# Nanobody mutants against a Panagrolaimus START domain-containing protein

The target is a START domain-containing protein from Panagrolaimus.

Target sequence: MTIIDVHGVVDKLETDQEKYAKALTTCGKCFDDAYQIFNEPDFESKKDWRVEIDTEEVKVYSKYYPFGNVFALKARVPASVEAAFKTSYNDFESMPTWNSNMSYAKVITKLTQHVDILHYANPDVMIVKSRDYVVGRLWRKVGHQYYCTARSVELDDLPETPDHVRGEVFLGCGRFSPVEPDPNMTQVDFLLCIDLKGMVPKTIINAVLGKMMVKDFEETLKRHNEVMANSN

Starting nanobody, numbered sequentially rather than by an antibody scheme: QVQLQESGGGLVQAGGSLRLSCAASGYDFGFMVMGWYRQAPGKEREFVAAINPDGSTKYADSVKGRFTISRDNAKNTVYLQMNSLKPEDTAVYYCAASLFAGGFNMLYWGQGTQVTVSS

Structure prediction before any mutation:
């Protein structure tokens, strides 16, 4: 019986879920990797990070790690930490209706209270075939912050198909933090490291990915504002 | 930032020919998939032709054998040679560019150039 313990909270597979054992341990390791990055001495100052984008609303940074180039987006959302997290977490399957980089999004199965398996894809663009992703998603509340991580997992019942090229997420994480003294303001920090398969030079990839993360954040912020308006 | 500017549109008689050009400026032209779309009044924008960085091409069935897409990477320019034009080819023609990077597809559009084919 497979279990993980992440910050004093245990996730345990049922007997009939043993085929997800590697996925569960991958989620636990992903959280540890993301948490370690957030707690580096210079993470908040970004002293050792390259500045990719710096606007009043959004900042994007990058840093090379042994497993790849990690991008970090920092921005603020006008909502409480719980509201910002819950809206983002619960809104996944609706993403294709409002996110221009998402053509398909499903929660495939729930493993525990905190861990599920997601399958999603971007659209075809001109003659470029879409990519799909199968990820394990894990969330935690640690102190006053919420964390939601994602990492690609391999599952025999979700193989690559001709409809998509299978992509890989090495690290994904959203961190939702309070902004003192305003209880209705949240700082969001998004980490992303994805497989850069292909022949595109790294300098081109770095310039494009920063802009894409900003675009994704802007669409997400618009969606969050719409959801928050309807919940009042 | 990629910017696309079409030229070469105009009025032409049925059976005639026209050559469209699209000048691209910005980073990454040599890695982009370049293409042409068109939109007739009251219709949805439709695919016409595309060309990969390696020169391989794809065409809509309605234009195969009549239209030829090509690219000159040294000039950051893509061309559409349109032969045996028909009135139903009348539309605004848009240059398009796509860059796939890091699991994302960026799509850029030109401003469009009018092509009118008279009978």
């Amino acid at each position: 019986m497979t279990i993980i313990d992440v910050h004093g909270v245990v996730d345990k597979l049922e007997t009939d879920q043993e085929k997800y054992a590697k996925a569960l341990t991958t989620c636990g390791k992903c959280f540890d990797d993301a948490y370690q990055i957030f707690n580096e001495p210079d993470f908040e100052s970004k002293k050792d990070w390259r500045v990719e984008i710096d606007t009043e609303e959004v900042k994007v940074y990058s840093k090379y790690y042994p497993f790849g180039n990690v991008f970090a987006l920092k921005a603020r959302v006008p909502a409480s930490v719980e509201a910002a997290f819950k809206t983002s977490y619960n809104d996944f399957e609706s993403m294709p209706t409002w996110n221009s980089n998402m053509s398909y999004a499903k929660v495939i199965t729930k493993l525990t209270q905190h861990v599920d398996i997601l399958h999603y894809a971007n659209p075809d663009v001109m003659i470029v075939k879409s990519r799909d992703y199968v990820v394990g998603r894990l969330w935690r509340k640690v102190g006053h912050q919420y964390y939601c991580t994602a990492r690609s997992v391999e599952l025999d019942d979700l193989p690559e198909t001709p409809d998509h090229v299978r992509g890989e997420v090495f690290l994904g994480c959203g961190r939702f933090s309070p902004v003192e003294p305003d209880p209705n303001m949240t700082q969001v920090d998004f980490l992303l490291c994805i497989d850069l398969k292909g022949m595109v030079p790294k300098t081109i990839i770095n310039a494009v990915l920063g802009k894409m993360m900003v675009k994704d954040f802007e669409e997400t912020l618009k969606r969050h504002n719409e959801v928050m308006a309807n919940s009042n | 930032q990629v910017q696309l500017q079409e030229s070469g549109g105009g009025l032409v008689q049925a059976g005639g020919s026209l050559r469209l050009s699209c000048a691209a400026s910005g980073y990454d032209f040599g890695f982009m998939v370049m293409g042409w779309y068109r939109q007739a009044p009251g219709k949805e924008r439709e695919f016409v032709a595309a060309i990969n960085p390696d020169g391989s091409t794809k065409y809509a069935d309605s234009v195969k054998g009549r239209f030829t897409i090509s690219r000159d990477n040294a000039k950051n320019t893509v061309y559409l040679q349109m032969n045996s034009l028909k009135p139903e080819d009348t539309a605004v023609y848009y240059c398009a560019a796509s860059l796939f990077a890091g699991g994302f597809n960026m799509l850029y559009w030109g401003q469009g150039t009018q092509v009118t084919v008279s009978s």

All structures and binding effects here are inferred by computation, not observed in experiments.

## 1. G102->E + N105->W

In the binder's CDR3, G102 grazes target I194, L196 and L209, while N105 rests on target V125 and hydrogen-bonds to the backbone of P123. The mutant's predicted affinity sinks far below that of the parent, the best design so far, so the starting sequence stays.

No reliable complex emerges. Glutamate may force a charge among hydrophobic residues, and tryptophan may be too bulky to replace asparagine, but their effects cannot be separated.

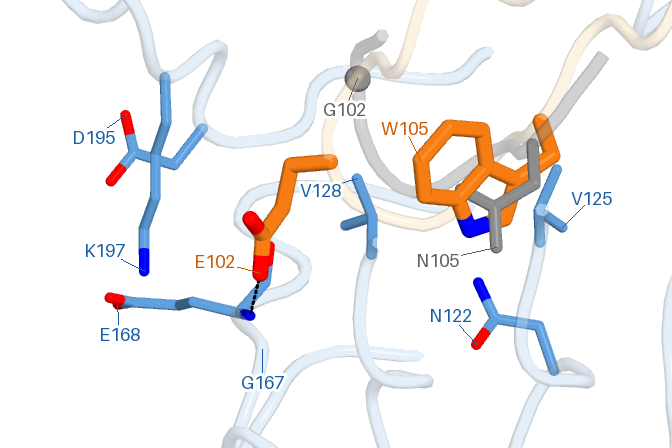
G102->E and N105->W near target N122, V125 and D195, with old side chains gray, new ones orange and target residues blue. Dashes in these pictures mark polar contacts in a single prediction; the text follows the consensus of the predictions, so the two can differ.

## 2. F31->Y + F100->S

F31 in CDR1 lies against target V200, P201 and I204, and F100 in CDR3 against target V128 and R131. Computationally, this mutant binds better than the parent, and both mutations carry forward.

Y31 keeps the same partners, as suits a retained aromatic ring, while S100 only brushes target V128 and V208. A ring at position 100 appears dispensable, though the contacts do not explain the gain.

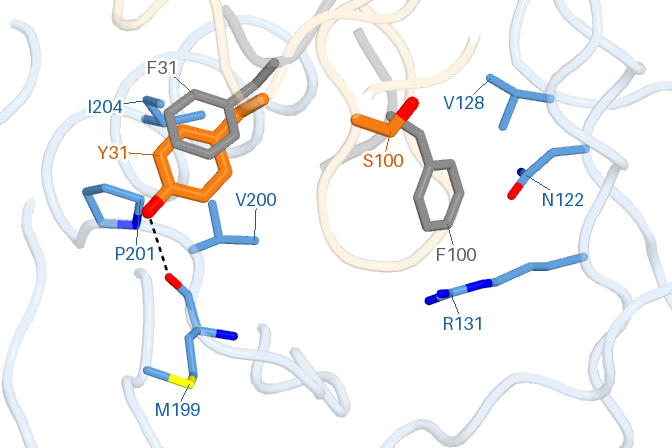
F31->Y and F100->S with target V128, R131, V200, P201 and I204.

## 3. Y31->V + A96->F + L107->I

Binder Y31 covers target V200, P201 and I204. In CDR3, A96 meets target M126, and L107 meets V125 and M126. The combination seems to hurt predicted binding badly, and the parent stays.

The mutant cannot be placed with confidence. Valine offers less surface than tyrosine, phenylalanine may crowd target M126, and isoleucine branches closer to the backbone than leucine. Any of these could contribute.

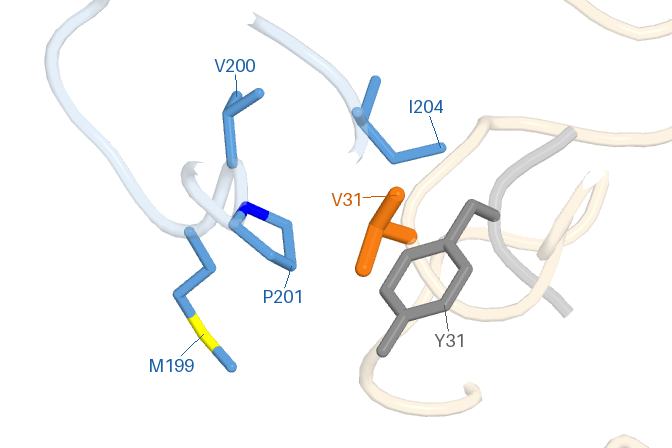
Y31->V beside target M199, V200, P201 and I204.

## 4. L99->P + M106->P

These CDR3 residues face a target helix, where L99 lightly touches I204 and V208, and M106 leans on V208 and K211. Predicted affinity falls far below the parent's, so neither mutation is kept.

There is no dependable binding geometry. Proline restricts the backbone and removes its amide hydrogen, so either substitution could distort CDR3.

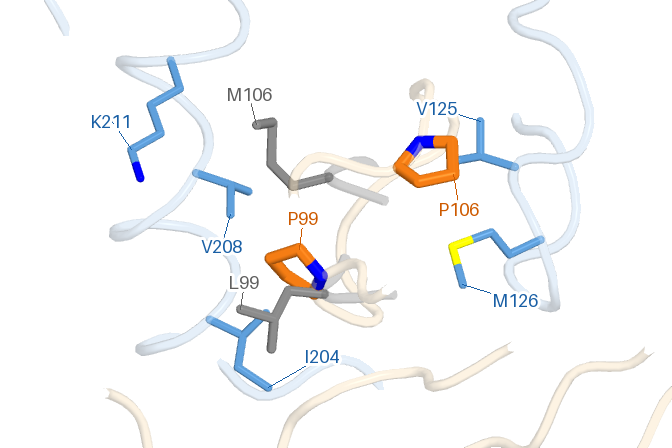
L99->P and M106->P with target I204, V208 and K211.

## 5. Y31->M + V33->E + N52->M

Binder Y31 contacts target V200, P201 and I204. V33 in CDR1 sits against target I127 and V128, and N52 in CDR2 just reaches I127. In the calculation, the mutant binds far worse than the parent and is dropped.

Its position on the target is uncertain. A glutamate charge beside a hydrophobic loop is a plausible cost, although either methionine may also matter.

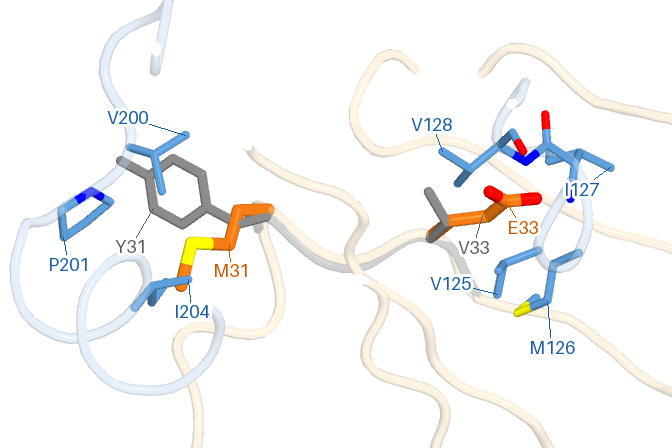
Y31->M and V33->E, laid onto the parent's pose, near target I127, V128, P201 and I204.

## 6. S98->L

S98 in CDR3 makes only glancing contact with target V125, M126 and V128. The mutation seems to help predicted binding, and this mutant becomes the parent.

L98 settles against those same residues, probably filling a hydrophobic space that serine leaves open. Binder F47 also gains contact with target M126, and S100 with V128. Binder Y27, V33 and A101 lose contact with target A207, V128 and V208, respectively.

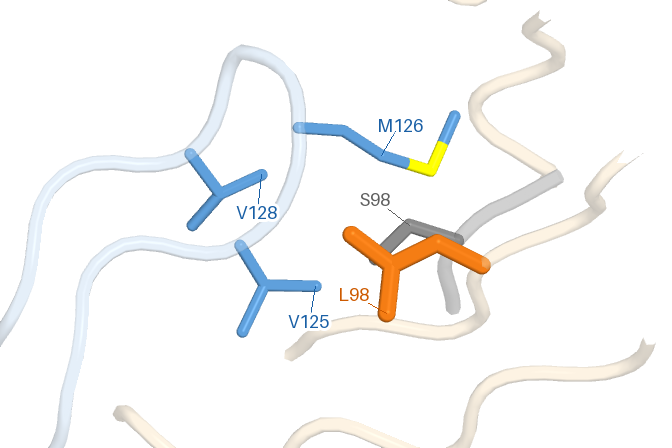
S98->L with target V125, M126 and V128.

## 7. A50->F

A50 in CDR2 holds its methyl group against target M126 and I127. The mutant's expected affinity drops far below the parent's, so alanine stays.

F50 touches I127 but not M126. Binder F47 also loses target M126, although L107 gains it, and binder N52 and K58 lose target I127. The ring probably takes up room the target loop needs.

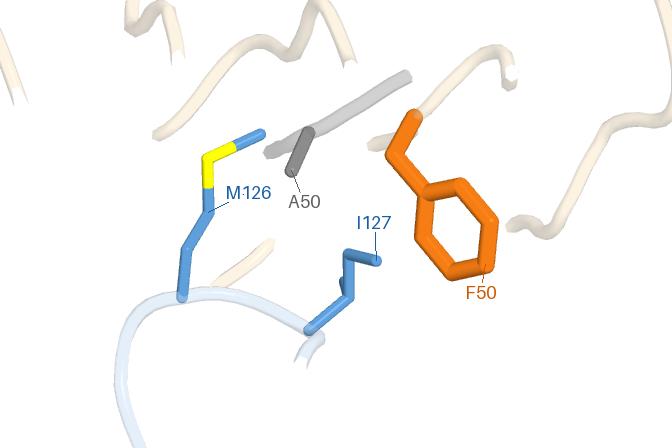
A50->F beside target M126 and I127.

## 8. K58->Y + G102->V + G103->E

K58 in CDR2 lies along target I127. In CDR3, the backbones of G102 and G103 hydrogen-bond to target Y133 and N122, respectively. Computed binding compares very unfavorably with that of the parent, which is retained.

No trustworthy complex results. The glycines may let CDR3 turn tightly and approach closely enough for those bonds, which side chains could prevent, but neither is tested alone.

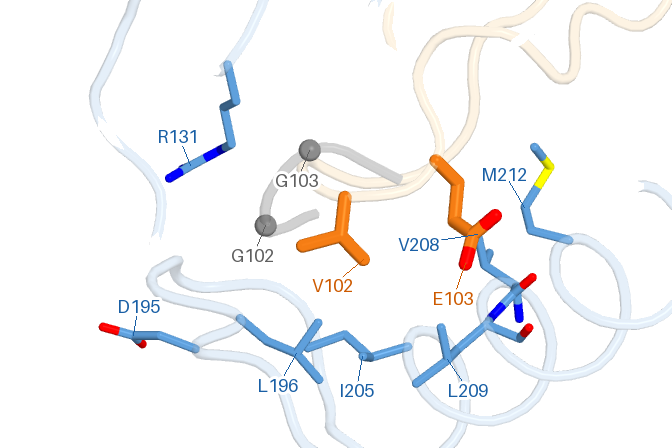
G102->V and G103->E, laid onto the parent's pose, near target R131, L196, L209 and M212.

## 9. L98->D

Binder L98 nestles among target V125, M126 and V128. Aspartate here is predicted to hurt binding severely, and leucine stays.

D98 retains only V125. Binder F47 and A50 lose target M126, and S100 loses V128. New contacts from binder Y27 and F104 to target V208, and from F47 to I127, apparently do not compensate. A short, charged side chain probably pays to shed water here without finding a partner.

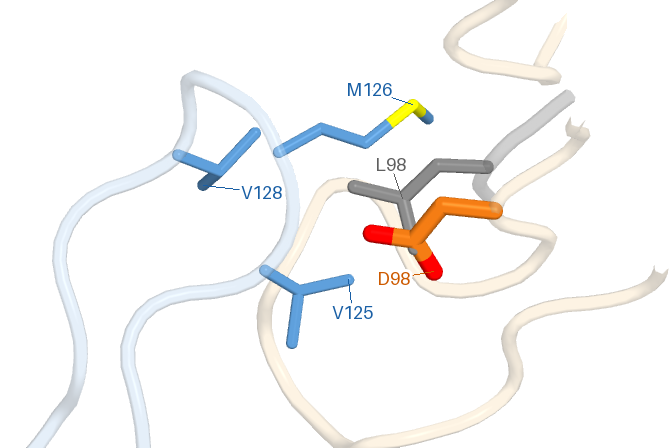
L98->D with target V125, M126 and V128.

## 10. A96->F + N105->F

In CDR3, A96 touches target M126 and N105 touches target V125. Modelled affinity sinks far below the parent's, and the pair is discarded.

The binding mode is unresolved. Both positions may lack room for a ring, which would fit mutants 1 and 3, though neither position is changed on its own.

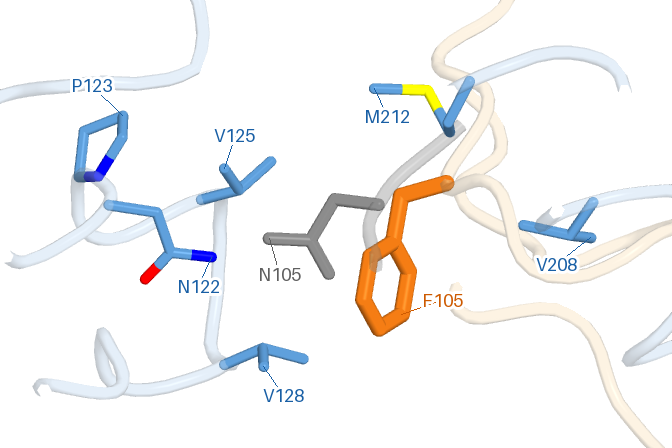
N105->F, laid onto the parent's pose, near target N122, P123 and V125.

## 11. L98->G + S100->L + M106->P

Within CDR3, L98 contacts target V125, M126 and V128, S100 contacts V128, and M106 contacts K211 and M212. Computationally, the mutant binds much more weakly, so the parent stands.

No convincing placement is found. Glycine removes the side chain favored in mutant 6, and proline may bend the loop out of shape. The effect of leucine at position 100 is unknown.

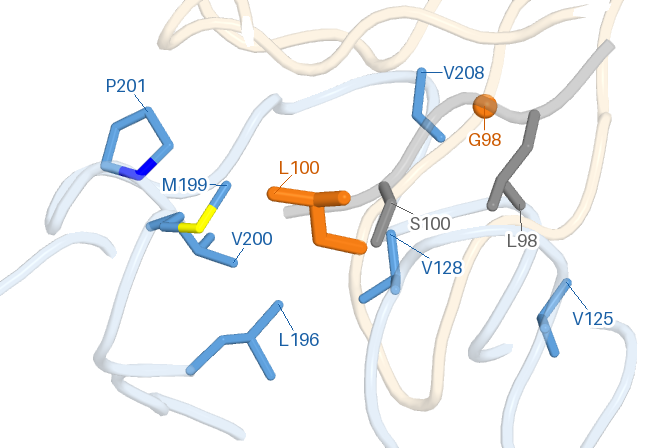
L98->G and S100->L near target V125, V128, V200 and V208.

## 12. A50->W

Binder A50 sits close against target M126 and I127. Tryptophan seems to do great harm to predicted binding and is not kept.

The new contacts cannot be assigned reliably. Together with A50->F, the result suggests that space at this CDR2 position is too tight for an aromatic side chain, however hydrophobic its neighbors.

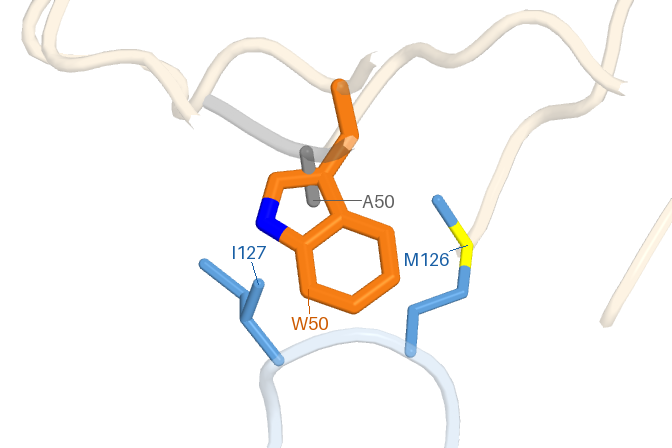
A50->W beside target M126 and I127.

## 13. K58->A

K58 in CDR2 rests against target I127. The mutant's predicted affinity stays about level with the parent's, and lysine is retained.

A58 only skims I127, while binder F47 shifts from target M126 to I127. The lysine side chain probably contributes little, or the shift offsets its loss.

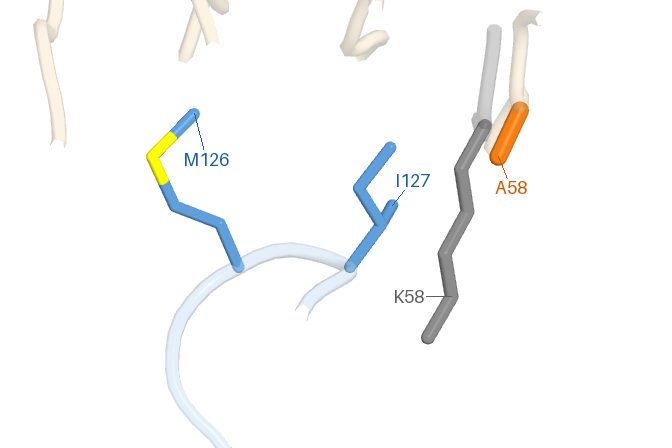
K58->A beside target M126 and I127.

## 14. L98->Q

Binder L98 presses against the target loop at V125, M126 and V128. Computationally, the glutamine mutant binds far less well than the parent and is set aside.

Q98 reaches the same residues. Binder F47 loses target M126 and S100 loses V128, while binder Y27 gains contact and a hydrogen bond with target K211. Reach alone seems insufficient: as with serine and aspartate, a polar group probably suits this patch poorly.

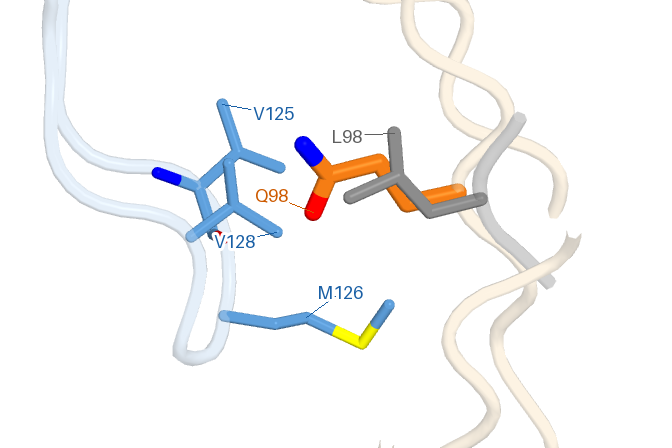
L98->Q with target V125, M126 and V128.

## 15. N52->D + A101->V + M106->L

N52 in CDR2 contacts target I127. In CDR3, A101 grazes target L196 and I205, and M106 lies on K211 and M212. The combination seems to help predicted binding and carries forward.

V101 now fits against target L196, I205 and V208, and L106 adds V208 to methionine's partners. Binder Y27 regains target A207, while D52 only brushes target I127 and A50 loses it. Fuller hydrophobic contact with the helix is a likely reason, but no single mutation can take the credit.

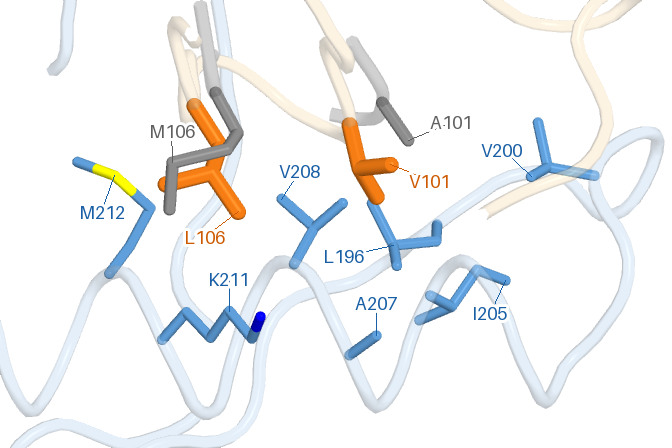
A101->V and M106->L with target L196, I205, V208, K211 and M212.

## The best design and what the target favors

The best design carries F31->Y + N52->D + S98->L + F100->S + A101->V + M106->L. It is predicted to bind far better than the start, with moderate confidence in the modelled interface.

Final sequence: QVQLQESGGGLVQAGGSLRLSCAASGYDFGYMVMGWYRQAPGKEREFVAAIDPDGSTKYADSVKGRFTISRDNAKNTVYLQMNSLKPEDTAVYYCAALLSVGGFNLLYWGQGTQVTVSS

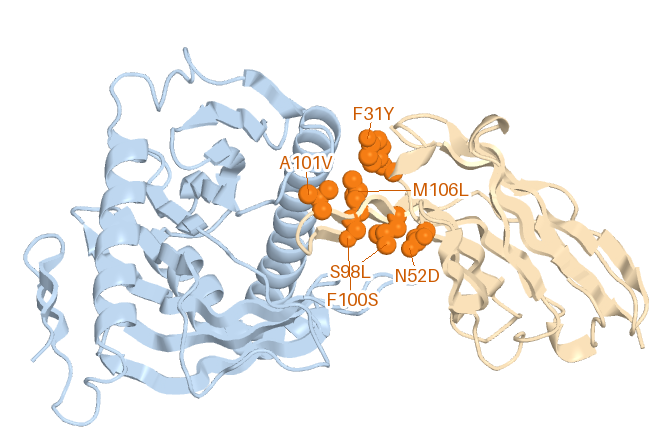
The whole final complex, with the target pale blue, the binder pale orange and side chains that differ from the start as orange spheres.

The predictions favor a close hydrophobic fit around the target loop from V125 to V128. The clearest preference is for leucine at binder position 98, over serine, aspartate or glutamine. Binder V33, Y37, F47 and A50 surround target M126, and position 50 does far better with alanine than with a large ring. Position 58 tolerates alanine in the parent tested, although K58 hydrogen-bonds to the backbone of target M126 in the final model.

Along the target helix from I204 to M212, the favored design places aromatic Y31 and aliphatic L99, V101 and L106. Binder F104, never varied, reaches target L192, I194, L209 and M212. Serine suffices at position 100, and glycines at 102 and 103 supply backbone hydrogen bonds to target Y133 and N122.

The predictions argue most directly against polar residues at binder position 98 and aromatic bulk at 50. On the weaker evidence of combined mutations, they also discourage proline at 99 or 106, large rings at 96 or 105, a negative charge at 33, and replacing G102 or G103.